Fitting a helical minibinder to a Bacteroides DUF1934 protein

This site poses a problem of mixed chemistry. A cysteine and a few aromatic residues lie among acids, bases and exposed backbone, so a binder must cover nonpolar surface without stranding polar groups that would otherwise bond to water. The target is a DUF1934 domain-containing protein from Bacteroides, possibly a single domain of it, and the binder is a helical protein of 94 residues. All structures and binding effects described here come from computation rather than measurement.

Target sequence: MSVKGLVETDKGITIETGEWPADIDEDGKRYVEIIIQGKEKPLIVRQISFTLEDEVCYRIAYARGKDFYPRTDLGEQQHAAEAPGKLTFSVNTTLKPNERLHVRLFPWSTRQDKELHFQMKECTFEGTEIE

Starting binder: NPVYEILKGMFKKIQEVQKHLNDSEKIILNKALDKMFNSNQEFIKKLRKVPDDDKEGQEKLIEDFKEQLDKEFEEFMKKLEKQKKKEEKEHHHH

Here is the predicted structure of the unmutated complex.
Amino acid sequence: MSVKGLVETDKGITIETGEWPADIDEDGKRYVEIIIQGKEKPLIVRQISFTLEDEVCYRIAYARGKDFYPRTDLGEQQHAAEAPGKLTFSVNTTLKPNERLHVRLFPWSTRQDKELHFQMKECTFEGTEIE
Amino acid sequence: NPVYEILKGMFKKIQEVQKHLNDSEKIILNKALDKMFNSNQEFIKKLRKVPDDDKEGQEKLIEDFKEQLDKEFEEFMKKLEKQKKKEEKEHHHH
């Protein structure tokens, strides 16, 4: 089950974020999710950004549509976060009106204890609505 | 953290390979990453059972995990080579 917060930007665009402890997907993988949803106009999403506090390696995967599965035409990027800091990823996709961009982060565990501080902070995106 | 360094090293290799993959080859990569992710989860379950003061036991599991990831990466590279040869054959028939 994903824990999500709804964030609207000053452009009326919704960003939903998941929090740890993470959900488990249909394949049994733990993840947290960012969902960017456009409104009535097509939306170009060029970049997403967020801050991580812990050393973590993760797989970042994208899907465009109503749901994340089945995985479709968007590529996947692999990224290792080495230290706390701001991360920026190029996405460069266009959402149809009311379409969702699902961004899932699948952390790979590096510690034997159960606590994993995988918390995305200051989630933003850079993009443009198409008139 | 030695586990983090192992994962970081593997991810760097994947990032270099990923730059040159087409969509079909990315599917092969995604399946390999799913397998490696499962190996990471199983490794952590095993590591969690080792006492905190058993450093030799911890080091052995970490070494075994690295070997498993290296094996799975090599299996991925072999599947990728097979796919690239198939793609070349299809190109020549057009």

At the outset, the binder's first helix lies across target strands bearing Cys57 and Gln78, while its second follows the target loop from Trp108 to Lys114. Every swap is made in the binder, on the best design so far.

1. Isoleucine goes in place of Leu7, which rests against the target's Cys57 and Trp108 from the first helix. The predicted verdict on binding is favorable, and the swap is kept. Ile7 meets the same partners, so the contacts do not explain the gain, though branching nearer the backbone may fit this nonpolar patch more closely.

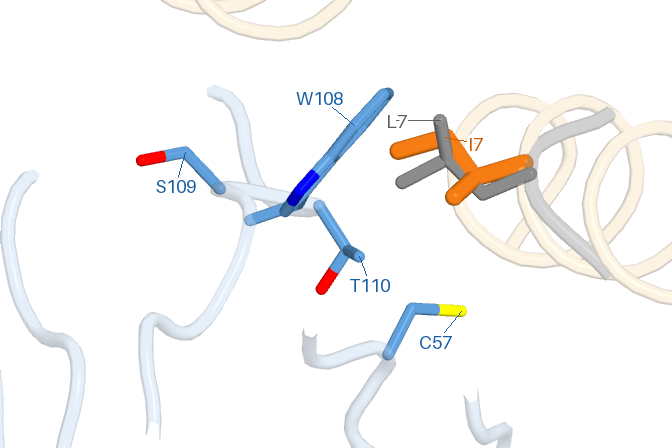
Isoleucine (orange) in place of Leu7 (gray), with the target's Cys57 and Trp108 in blue. These views use one predicted model apiece and draw its polar contacts as dashes; the text counts only contacts that most of the models share.

2. This design has tyrosine in place of Phe11, which contacts the target's Cys57, Tyr58, Gln78, His79 and Trp108, and glycine in place of Leu33, which leans on its Gln78. The binder is predicted to underperform the best design so far by a wide margin, and both swaps are dropped. No reliable placement emerges. Either a buried hydroxyl or the lost packing and helix stability that come with glycine could be responsible.

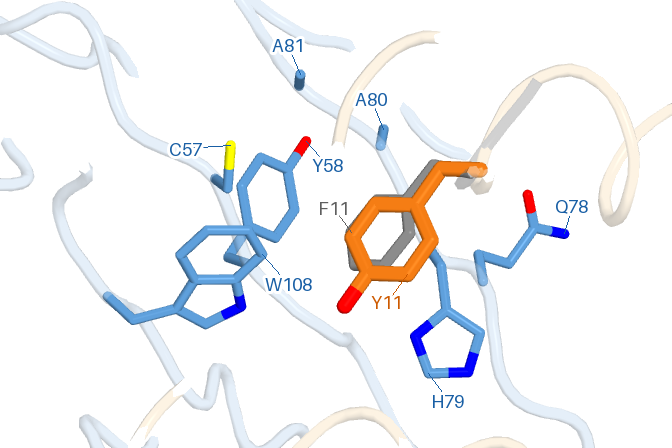
Tyrosine in place of Phe11, near the target's Cys57, Tyr58, Gln78 and Trp108.

3. Asparagine goes in place of Asp34, a second-helix residue salt-bridged to the target's Arg59, and alanine in place of Lys45, which has no lasting target contact. In a word, the computed effect is neutral, and neither is adopted. Asn34 hydrogen-bonds to Arg59 and touches the target's Lys29, suggesting that a neutral polar group can substitute for the charge.

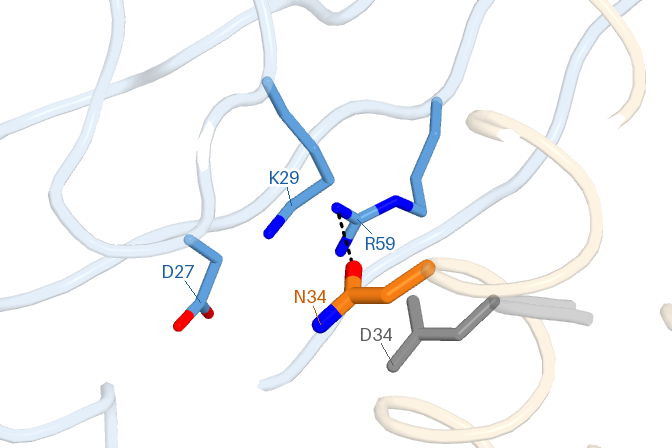
Asparagine in place of Asp34, near the target's Asp27, Lys29 and Arg59.

4. Here leucine stands in place of Gln15, isoleucine in place of Leu33 and histidine in place of Arg48. Gln15 bonds to the backbone of the target's Gln78, Leu33 lies against that residue, and Arg48 touches the target's Lys114. Relative to the best design so far, predicted binding deteriorates, and the swaps are discarded. Ile33 retains its contact, but Leu15 and His48 only graze the target, and the salt bridge from binder Lys8 to target Glu82 disappears. Lost polar bonds plausibly contribute, though no swap is isolated.

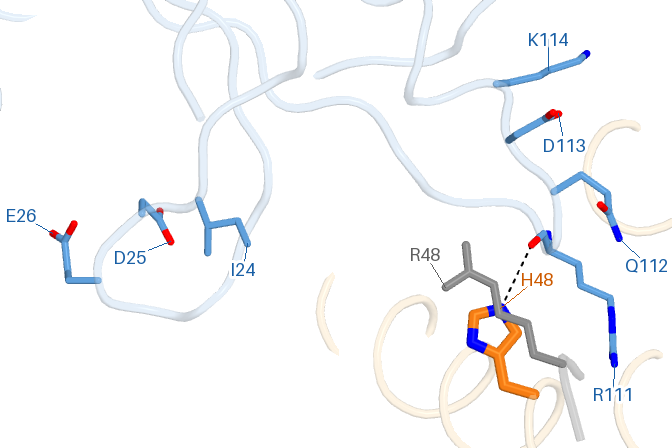
Histidine in place of Arg48, near the target's Arg111, Gln112 and Lys114.

5. Glutamine goes in place of Phe37, which sits against the target's Trp108 from the second helix. The modelled verdict is favorable, and the swap is carried forward. Gln37 still lies on Trp108 and adds a hydrogen bond to the backbone of the target's Pro107. It probably satisfies a polar group that a phenyl ring cannot.

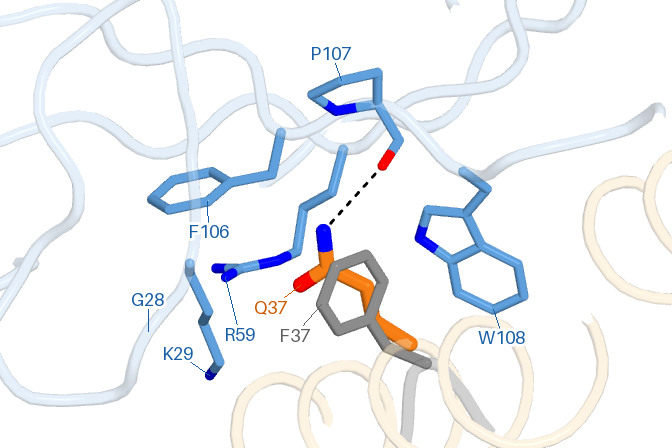
Glutamine in place of Phe37, near the target's Pro107 and Trp108.

6. Phenylalanine goes in place of Tyr4, a first-helix residue touching the target's Glu55, Cys57, Ala80, Glu82 and Thr110. With this swap, the binder is expected to roughly match the best design so far, so tyrosine stays. Phe4 keeps those partners and also reaches Val56 and Ala81, implying that the ring matters more than the hydroxyl.

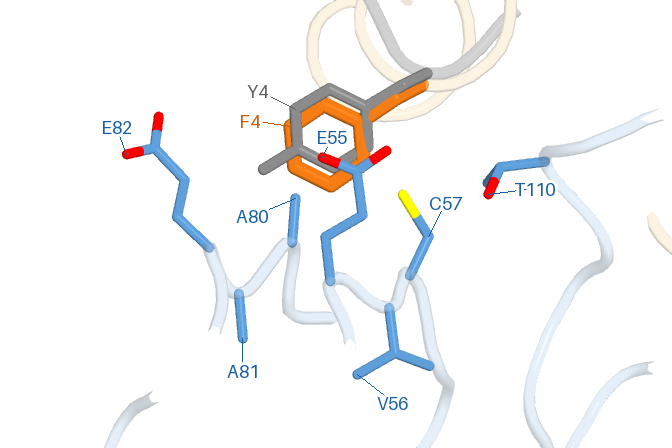
Phenylalanine in place of Tyr4, among the target's Glu55, Cys57, Ala80 and Glu82.

7. This design carries arginine in place of Lys26, histidine in place of Leu33 and tyrosine in place of Leu69. Lys26 has no regular partner, Leu33 rests on the target's Arg59 and Gln78, and Leu69, in the third helix, brushes its Trp108. Put briefly, the prediction is much worse, and all are rejected. The binder cannot be placed with confidence. A polar ring may suit position 33 poorly, but tyrosine could equally crowd the binder's core.

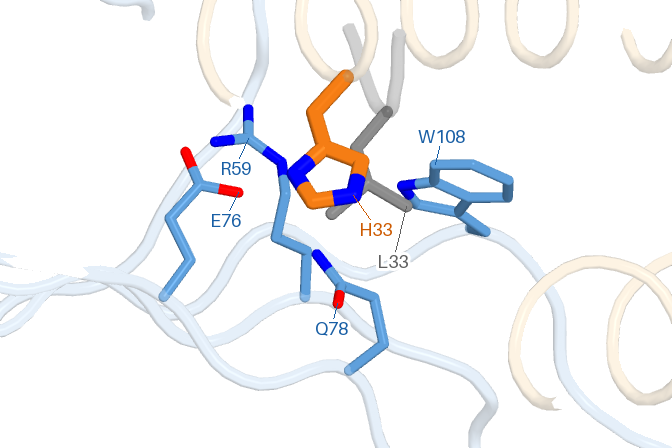
Histidine in place of Leu33, near the target's Arg59 and Gln78.

8. Glutamate goes in place of Val3, which touches the target's Thr110, and serine in place of Lys26, which has no stable contact. Computed binding declines, and neither swap is retained. Glu3 gains a salt bridge and a backbone hydrogen bond with the target's Arg111, but the binder shifts and its Tyr4 leaves the target's Ala80 and Glu82. The new pairing may come at the expense of the first helix's seating.

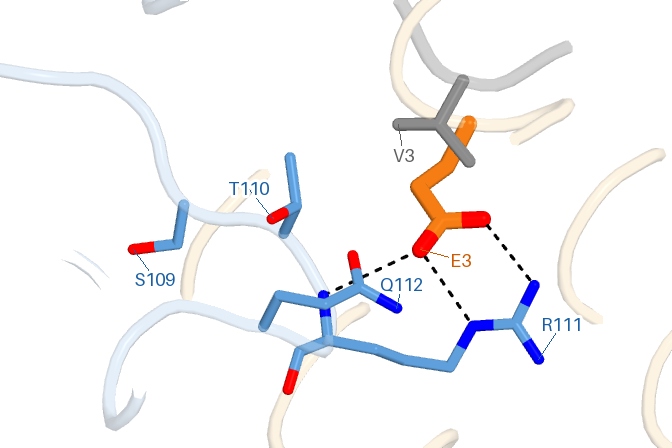
Glutamate in place of Val3, near the target's Thr110 and Arg111.

9. Leucine returns in place of Ile7, which contacts the target's Cys57 and Trp108. The predicted verdict is strongly unfavorable, and isoleucine stays. The partners are again unchanged and do not account for so large a loss, but its direction agrees with design 1 and suggests sensitivity to side-chain shape.

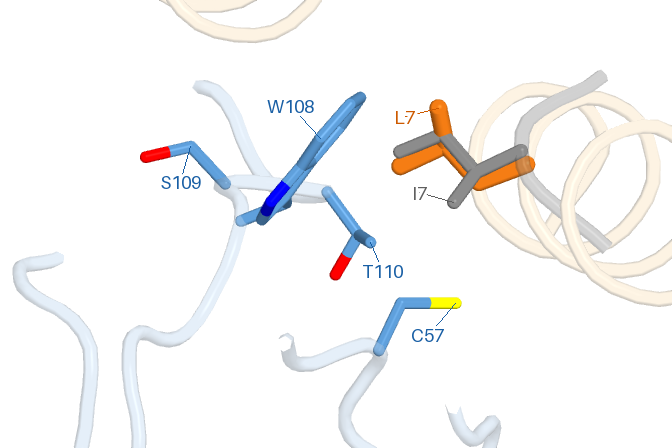
Leucine in place of Ile7, beside the target's Cys57 and Trp108.

10. Along the second helix, serine goes in place of Asn30, asparagine in place of Asp34 and glutamate in place of Gln41. Asn30 skims the target's Glu76, Asp34 pairs with its Arg59, and Gln41 has no settled partner. The binder is predicted to outperform the best design so far, and all three are kept. Ser30 hydrogen-bonds to Glu76, Asn34 lightly touches the target's Asp27 and Lys29, and Glu41 just reaches Lys29. Better polar matching is a plausible cause, but the credit belongs to the set.

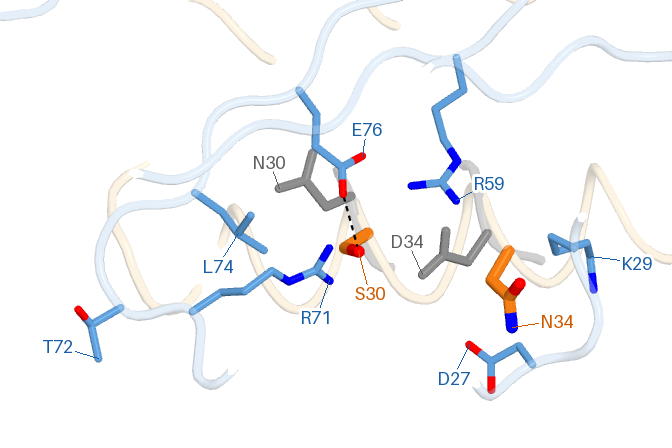
Serine in place of Asn30 and asparagine in place of Asp34, near the target's Asp27, Lys29, Arg59 and Glu76.

11. Threonine goes in place of Ile7, which lies on the target's Cys57 and Trp108, and serine in place of Ile44, which lies on its Ser109. In a word, the modelled result is worse, and both are dropped. Thr7 keeps its partners, Ser44 scarcely reaches Ser109, and binder Gln37 loses a hydrogen bond to Trp108. Both swaps remove nonpolar bulk, which probably loosens the packing.

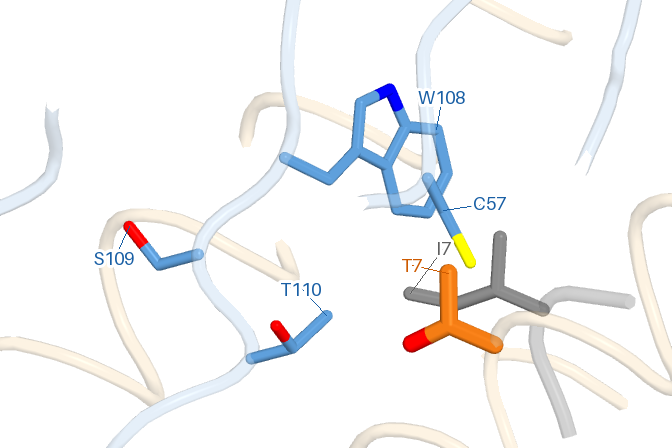
Threonine in place of Ile7, beside the target's Cys57 and Trp108.

12. Arginine goes in place of Gln15, the first-helix residue bonded to the backbone of the target's Gln78. Predicted binding is essentially unchanged, and glutamine remains. Arg15 makes the same bond, so a long hydrogen-bond donor appears sufficient, with or without charge.

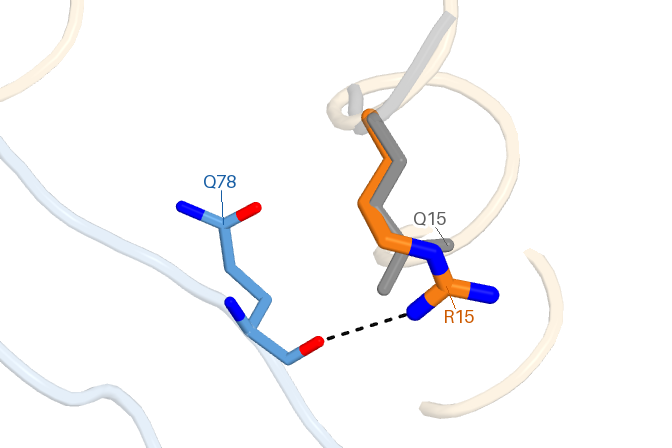
Arginine in place of Gln15, beside the target's Gln78.

13. Tyrosine goes in place of Asn40, a second-helix residue that touches the target's Trp108 and bonds to the backbone of its Ser109. The computed verdict is strongly unfavorable, and the swap is discarded. Tyr40 bonds to the Trp108 backbone instead, while the binder's Gln37, Ile44 and Leu47 lose their respective holds on Pro107, Ser109 and Gln112. The large ring seems to wedge the helix away from the loop.

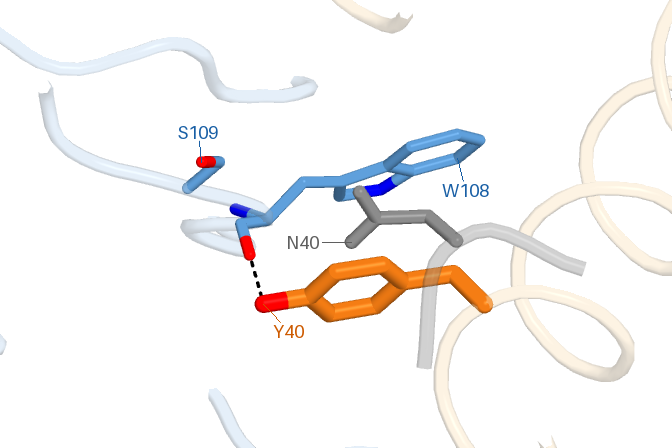
Tyrosine in place of Asn40, beside the target's Trp108 and Ser109.

14. Phenylalanine goes in place of Tyr4, which lies on the target's Glu55, Cys57, Ala80 and Thr110 and bonds to the Ala80 backbone, and methionine in place of Ile44, which touches its Ser109. With these swaps, the binder is expected to surpass the best design so far, and both are kept. Phe4 gives up that bond but adds Val56, Ala81 and Glu82, while Met44 extends along Ser109, Thr110 and Arg111. Binder Lys8 also forms a salt bridge with Glu82. Since Phe4 alone is neutral in design 6, methionine's reach is the likelier cause, although the background differs.

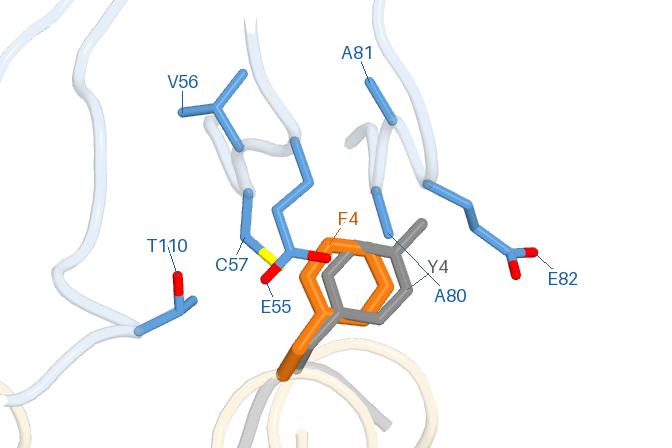
Phenylalanine in place of Tyr4, among the target's Val56, Cys57, Ala81 and Glu82.

15. This design has alanine in place of Asn40, leucine in place of Arg48 and isoleucine in place of Asp52. Asn40 bonds to the target's backbone at Ser109, Arg48 does so at Arg111, Gln112 and Lys114, and Asp52 grazes Gln112. In short, the prediction is far worse, and none is adopted. Ala40 and Leu48 merely rest on Trp108 and Gln112, respectively, and Ile52 has no persistent contact. Their side chains cannot form hydrogen bonds, which probably leaves the loop unanchored.

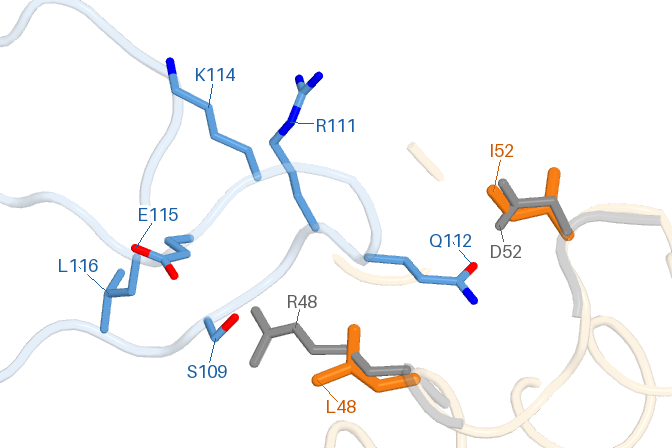
Leucine in place of Arg48 and isoleucine in place of Asp52, near the target's Arg111, Gln112 and Lys114.

16. Proline goes in place of Asn34, now bonded to the target's Asp27, and alanine in place of Met36, which lies on its Trp108. Modelled binding deteriorates, and both are rejected. Pro34 touches the target's Arg59 but loses the Asp27 bond, while Ala36 and binder Ile7 both lose contact with Trp108. Uncovering the tryptophan and straining the helix with proline are both plausible causes.

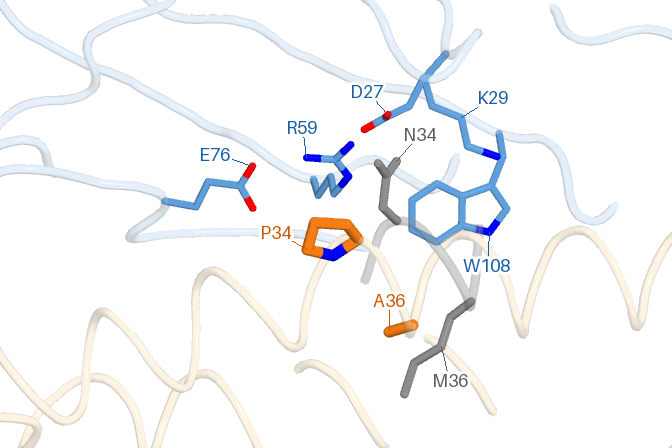
Proline in place of Asn34 and alanine in place of Met36, near the target's Asp27, Arg59 and Trp108.

The best design overall is design 14, which carries Phe4, Ile7, Ser30, Asn34, Gln37, Glu41 and Met44. It is predicted to bind far better than the starting binder, with a confidently modelled interface.

Final binder: NPVFEIIKGMFKKIQEVQKHLNDSEKIILSKALNKMQNSNEEFMKKLRKVPDDDKEGQEKLIEDFKEQLDKEFEEFMKKLEKQKKKEEKEHHHH

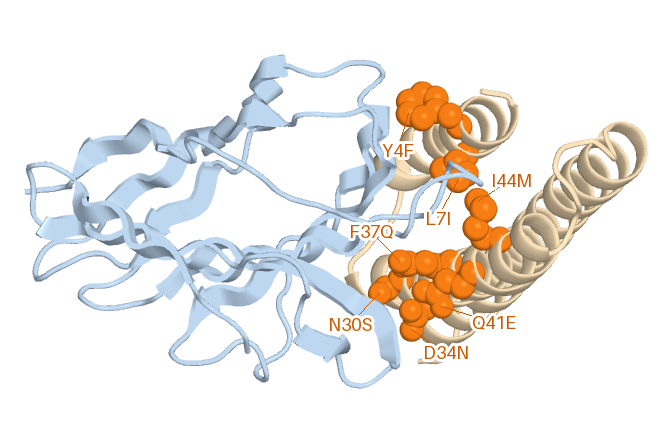
The whole final complex, with the target pale blue, the binder pale orange and side chains that differ from the start as orange spheres.

For this target, the predictions favor a closely fitted nonpolar center bordered by hydrogen bonds. Around the target's Cys57 and Trp108, the binder does best with an aromatic ring at position 4 and isoleucine at 7. Phe11, Leu33 and Met36 complete the patch, though they are only ever changed alongside other residues. Along the target loop from Pro107 to Lys114, the predictions favor glutamine at 37, a compact amide at 40 and arginine at 48, all bonding to backbone, and probably a long nonpolar chain at 44. At the rim, either glutamine or arginine serves at 15, and Ser30, Asn34 and Glu41 are favored as a group.

The same predictions argue against leucine at 7 and a bulky ring at 40. Less directly, they discourage shrinking the nonpolar contacts, putting glycine or proline in the second helix, trading backbone-binding side chains for hydrocarbons, and adding a salt bridge that displaces the binder.